The target is the uncharacterized protein AF_1993 from Archaeoglobus fulgidus: NYYYEANYDKELVAYDEGVFNDRVHFTSELLGPGTYRIIAGGTGIVEDIEIIDRSGNVVAKHEDTTNLLYGSSNSFVVRVNYAPPNPGEEYEATIEIYRYVEK

The starting design is a 93-residue minibinder: SKVRITIKIEADSPEEAKKLLEEIFKFALELARKLGITVRYRIKIEDGTIEIEIFVEAEDPEVAREFAKKIEQLAREIADQMGVKVEITIEVE

Predicted starting complex, target first:
């Protein structure tokens, strides 16, 4: 964390937010090669953050964090899956994706 | 063929971590481009340690293994020069 905060600028490349009462997902545009920070938030449950390759295959699934530092030498898509904290309960979901660029 | 390289770095300062990461990534990305393979990575930072998981996929298993060996060799050489502790694991999937 401190390495990328101290040595690289961040560029916001995706942001979204909404209020929901059912399962939803956010799917990014195709992201180019590079290092990204993916922050999933809100008042709902973040079930996982998935990495999808250009062919549509899920190549990674991260269930252990809502603040993922990830990168690739090729293009990929990020998909974040959200669920209500209780069935039918209204919740807020947010997503921020930053691309790291060298200072 | 799929290979996972895990490098756990025990760094005392941001400058040490930066130097090791930059050398490893620069070499890895350059080699991957020359070999035409895709690399993906995840960086975890917990309690003063940095863990890098590098995921390599190549059609030829020997290419993937050779890539992993070269990354390990470089990481160990730089870590030794810097006096930084590393733990490296290579898993073939």
């Amino acid at each position: 964390n401190y390495y990328y905060e101290a040595n690289y600028d961040k560029e916001l490349v995706a942001y979204d937010e909404g209020v929901f009462n059912d399962r939803v997902h956010f799917t990014s545009e195709l992201l180019g090669p590079g290092t990204y920070r993916i922050i999933a938030g809100g008042t709902g449950i973040v079930e996982d953050i998935e990495i999808i390759d250009r062919s549509g295959n899920v190549v990674a699934k991260h269930e252990d964090t809502t603040n993922l530092l990830y990168g690739s030498s090729n293009s990929f898509v990020v998909r974040v899956n959200y669920a209500p904290p209780n069935p039918g309960e209204e919740y807020e979901a947010t997503i921020e994706i930053y691309r790291y660029v060298e200072k | 063929s799929k290979v996972r390289i895990t490098i756990k770095i025990e760094a005392d300062s941001p400058e040490e971590a930066k130097k090791l990461l930059e050398e490893i990534f620069k070499f890895a990305l350059e080699l991957a481009r020359k070999l035409g393979i895709t690399v993906r990575y995840r960086i975890k930072i917990e309690d003063g340690t940095i863990e890098i998981e590098i995921f390599v996929e190549a059609e030829d298993p020997e290419v993937a293994r050779e890539f992993a060996k070269k990354i390990e060799q470089l990481a160990r050489e730089i870590a030794d020069q810097m006096g930084v502790k590393v733990e490296i694991t290579i898993e073939v999937e």

The site centres on a target strand, Leu68 to Ser72. The binder's second strand and the loop before it pair with this stretch, with backbone hydrogen bonds from Val39, Tyr41 and Ile43 to target Ser73, Gly71 and Leu69. Binder Arg42 forms a salt bridge with target Asp64, and the binder's first helix meets the target's tyrosine-rich N-terminal segment. All structures and changes in binding described here come from prediction rather than measurement. Each candidate is compared with the template, the best design so far.

The first candidate has leucine in place of Phe25 and arginine in place of Thr38, and is predicted to be neutral. Either side chain at helix position 25 only grazes the target. In the loop, Arg38 rests against target Asn74 more fully than threonine did, but binder Lys18 and Leu21 lose their packing on target Tyr3. The template stays.

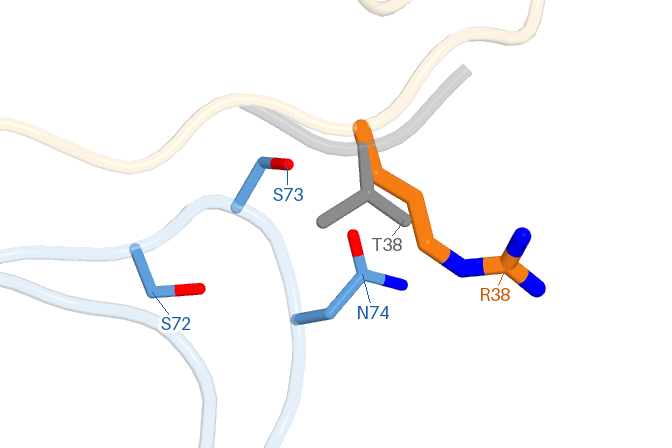
Arginine (orange) in place of Thr38 (gray), with target Ser72, Ser73 and Asn74 (blue). Each close-up shows one of several predicted models, with close polar atoms joined by dashes; only those that persist from model to model count as bonds in the text.

With phenylalanine in place of Ile50, in the third strand, predicted affinity falls slightly. The ring reaches target Tyr3, whereas isoleucine had no lasting contact, so the contacts do not explain the loss. Ile50 is kept.

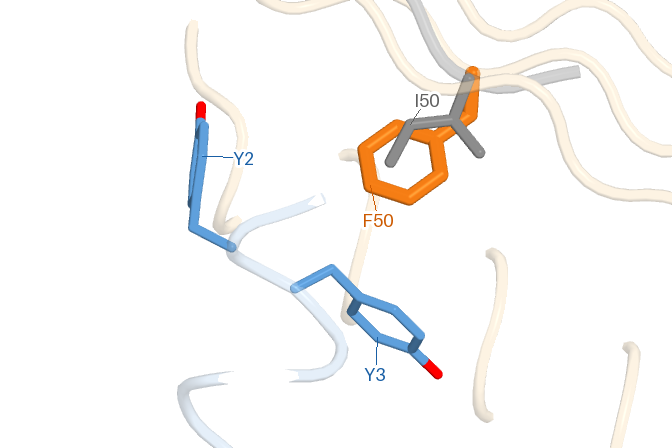
Phenylalanine in place of Ile50, with target Tyr2 and Tyr3.

Methionine in place of Phe25 is predicted to be beneficial. The ring's faint contact with target Tyr4 disappears, and the backbone of binder Val39 gains a hydrogen bond to target Ser72. Methionine itself makes no persistent contact, so the effect is probably indirect, perhaps a flexible side chain letting helix and strand settle. This becomes the template.

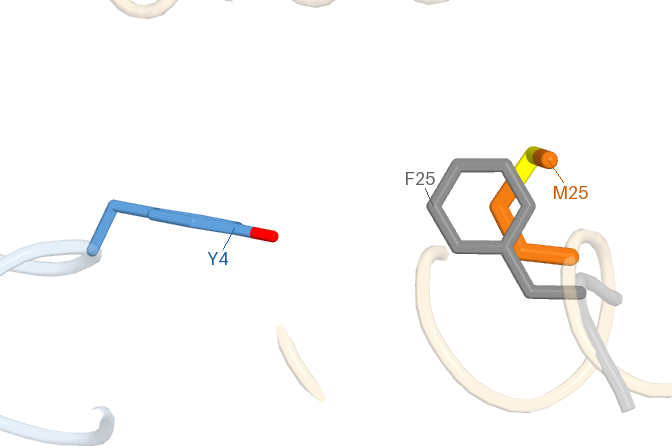
Methionine in place of Phe25, with target Tyr4.

Leucine in place of Met25, together with phenylalanine in place of Ile45, leaves predicted affinity about level. Position 25 stays off the target. On the second strand, Phe45 keeps isoleucine's contact with target Asn1 and adds Leu69, but binder Thr38 loses its hydrogen bond to target Asn74, possibly offsetting that. Neither mutation is adopted.

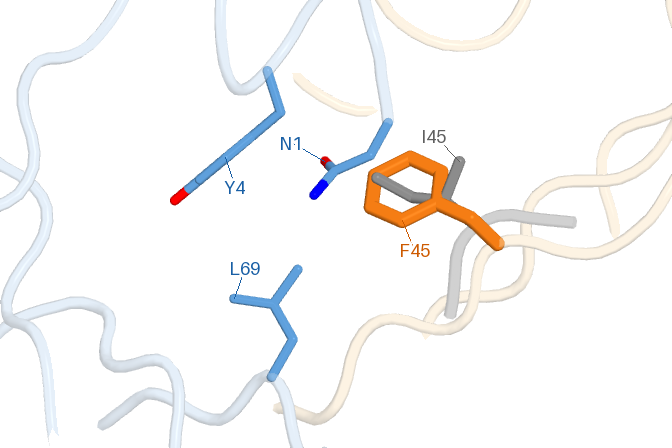
Phenylalanine in place of Ile45, with target Asn1, Tyr4 and Leu69.

The next candidate combines leucine in place of Met25 with threonine in place of Lys44, and predicted affinity rises. Lys44, on the second strand, only brushed target Asp64, and neither new residue engages the target. Elsewhere, binder Lys18 now lies against target Tyr8, and binder Ile50 against target Tyr3. That suggests a shift in fit, which cannot be assigned to either mutation alone. Both enter the template.

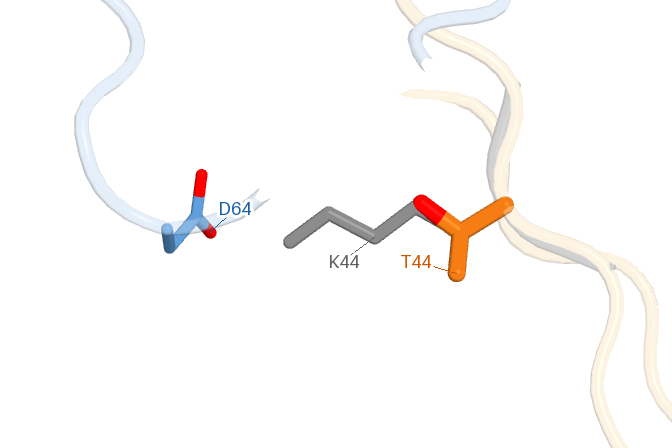
Threonine in place of Lys44, with target Asp64.

Leucine in place of Glu15 and lysine in place of Thr44 are together predicted to be neutral. From the first helix, Leu15 offers a nonpolar surface to target Tyr3, which glutamate hardly reached, and Lys44 again skims target Asp64. Binder Ile50 loses that same tyrosine, so one contact may simply replace another. The template is unchanged.

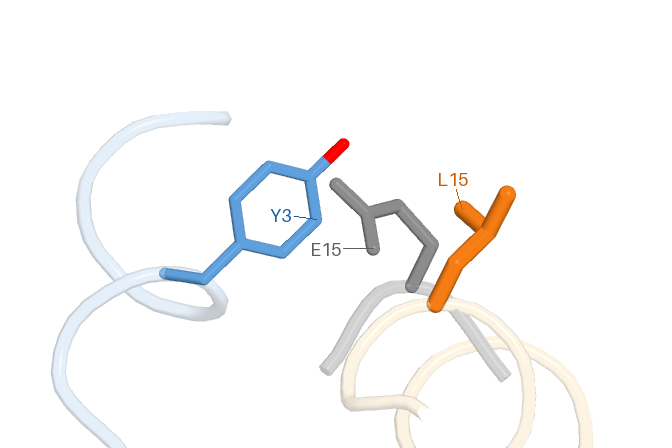
Leucine in place of Glu15, with target Tyr3.

With tyrosine in place of Thr38 and lysine in place of Thr44, predicted affinity falls sharply. Tyrosine lies against target Asn74 without the hydrogen bond threonine made, and a new salt bridge from Lys44 to target Asp64 does not compensate. Binder Leu21 also loses target Tyr4, while binder Lys18 and Glu22 lose target Tyr8. Since the previous candidate tolerated Lys44, the bulky ring in the loop is the likelier cause. The pair is dropped.

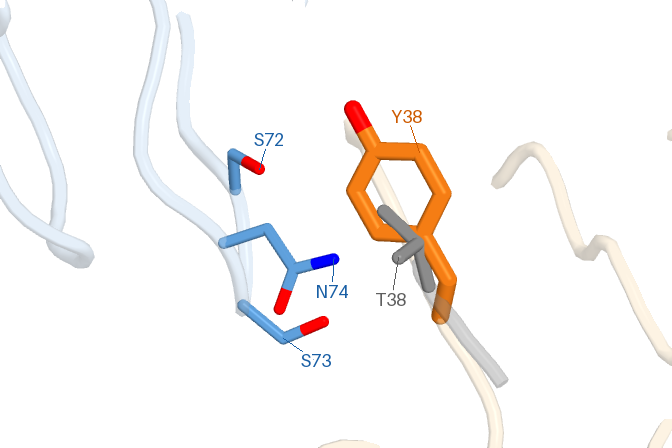
Tyrosine in place of Thr38, with target Ser72, Ser73 and Asn74.

Phenylalanine in place of Leu21, again with lysine in place of Thr44, is predicted to be deleterious. Phe21 meets target Tyr4 as leucine did, and Lys44 pairs with target Asp64. However, binder Pro14 comes away from target Tyr3, and binder Lys18 from target Asn7 and Tyr8, as though the larger side chain displaces the helix. The template holds.

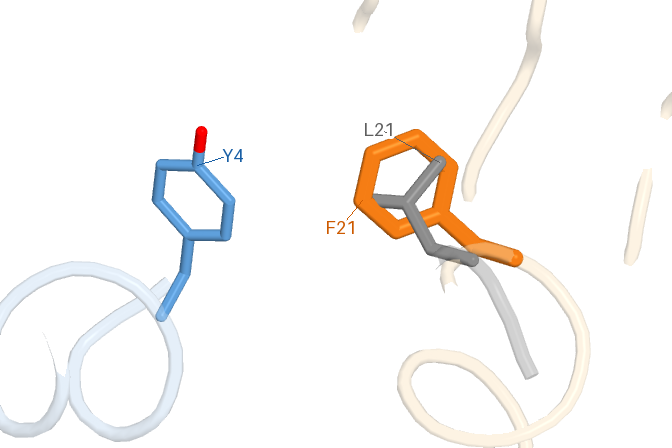
Phenylalanine in place of Leu21, with target Tyr4.

When tryptophan in place of Leu29 accompanies lysine in place of Thr44, predicted affinity rises slightly. From the first helix, leucine reached only target Ser73, whereas the indole covers Pro33, Gly34, Ser72 and Ser73. A broad, flat ring plausibly suits this patch of small residues, though the gain belongs to the pair of mutations. Lys44 makes only glancing contact with target Asp64, and binder Tyr41 gives up target Ser72. Both mutations are carried forward.

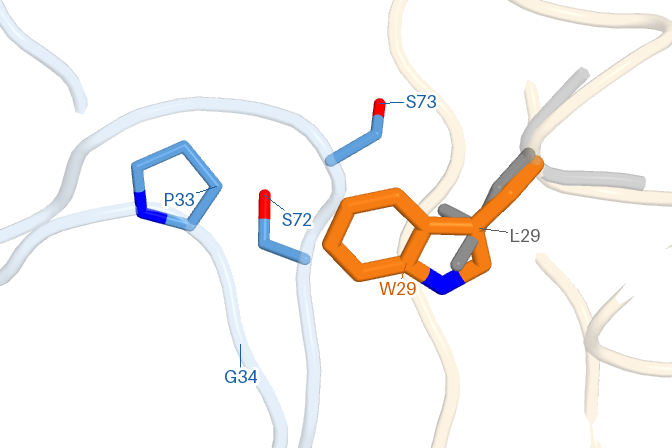
Tryptophan in place of Leu29, with target Pro33, Gly34, Ser72 and Ser73.

Glutamate in place of Arg4 plus leucine in place of Trp29 makes little difference to predicted affinity. Binder position 4, in the first strand, has no stable contact with either charge. Leu29 retreats to target Ser73 alone, which suggests that the indole's extra coverage is worth only a little. The template remains.

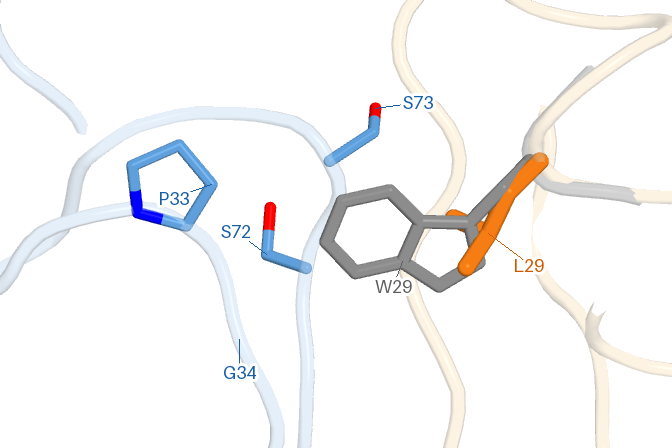
Leucine in place of Trp29, with target Pro33, Gly34, Ser72 and Ser73.

Leucine in place of Trp29 with methionine in place of Phe55 lowers predicted affinity. Leu29 now scarcely reaches target Ser73, and Met55, in the third strand, grazes target Tyr70 where phenylalanine had no regular contact. Binder Leu21 and Glu22 lose target Tyr4 and Tyr8, respectively. Phe55 may support the binder's own structure, and the template keeps both original residues.

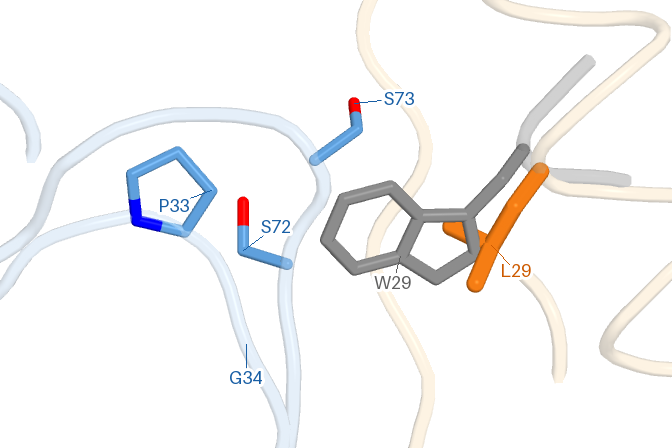
Leucine in place of Trp29, shown with target Pro33, Gly34, Ser72 and Ser73.

Pairing leucine in place of Trp29 with arginine in place of Phe55 is predicted to be deleterious. Leu29 retains only target Ser73, Arg55 finds no partner, and binder Pro14, Lys18 and Leu21 lose their packing on target Tyr3, Asn7 and Tyr4. This also fits an indirect role for Phe55, although neither replacement is tested alone. The candidate is set aside.

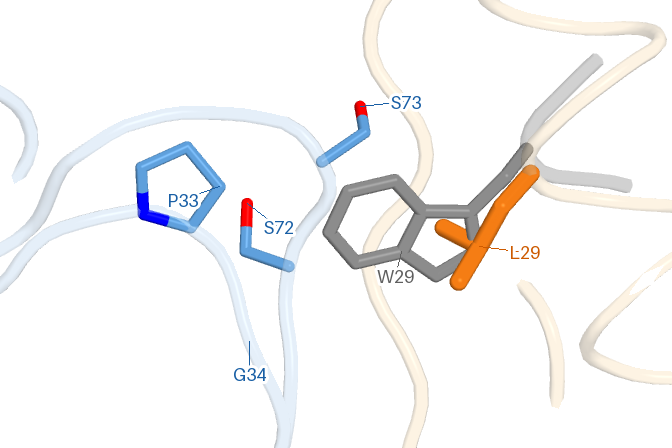
Target Pro33, Gly34, Ser72 and Ser73, with leucine in place of binder Trp29.

With leucine in place of both Trp29 and Ile43, predicted affinity falls. Position 29 again shrinks to one contact. Leu43 preserves isoleucine's packing on target Tyr4 and Leu69 and its backbone hydrogen bond, so its own contacts offer no explanation. The same three helix contacts are lost, however, and beta-branched isoleucine may hold the strand in a more suitable shape. Neither change is kept.

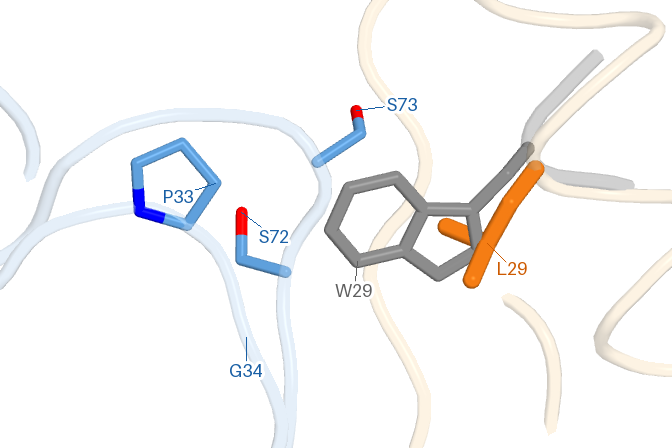
Leucine in place of Trp29, alongside target Pro33, Gly34, Ser72 and Ser73.

Leucine in place of both Trp29 and Ile54 is predicted to be neutral. Position 54, in the third strand, stays clear of the target either way. Leu29 contacts only target Ser73, while binder Tyr41 regains target Ser72, perhaps partly making up for the indole. The template stands.

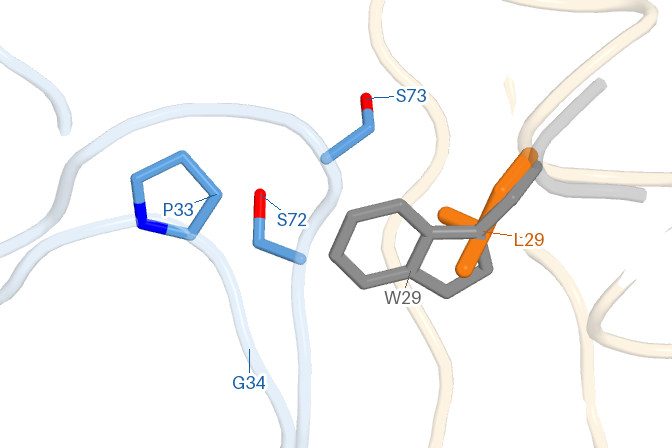
Leucine in place of Trp29, drawn with target Pro33, Gly34, Ser72 and Ser73.

The best design is therefore the ninth candidate, with leucine in place of Phe25, tryptophan in place of Leu29, and position 44 back to lysine. Its interface is modelled with confidence, and its predicted affinity is far above that of the starting design.

Its sequence is: SKVRITIKIEADSPEEAKKLLEEILKFAWELARKLGITVRYRIKIEDGTIEIEIFVEAEDPEVAREFAKKIEQLAREIADQMGVKVEITIEVE

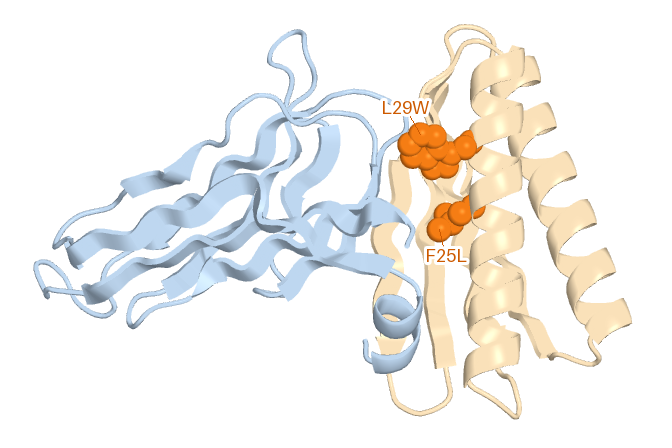
The final complex, with the target pale blue, the binder pale orange, and the side chains that differ from the start as orange spheres.

Against this target, the predictions favor a binder that pairs its backbone with target Leu69, Gly71 and Ser73 through positions 43, 41 and 39. Along that stretch, Arg40 lies on target Val59 and Tyr70, Tyr41 hydrogen-bonds to target Thr35, and Arg42 supplies a positive charge for target Asp64, though none of the three is varied here. They are flanked by small, polar Thr38, which hydrogen-bonds to target Asn74, and beta-branched Ile43, which meets target Tyr4 and Leu69.

On the helix, the favored arrangement keeps binder Pro14, Lys18, Leu21 and Glu22 against target Tyr3, Tyr4, Asn7 and Tyr8, with leucine or methionine at 25 and, by a small margin, tryptophan at 29. The predictions lean against aromatic rings at binder positions 38 and 21, mildly against one at 50, and against replacing Ile43 or Phe55, although all but position 50 are judged from paired mutations. An added contact or salt bridge does not reliably raise predicted affinity, particularly when the helix loses its existing contacts with the target's N-terminal tyrosines.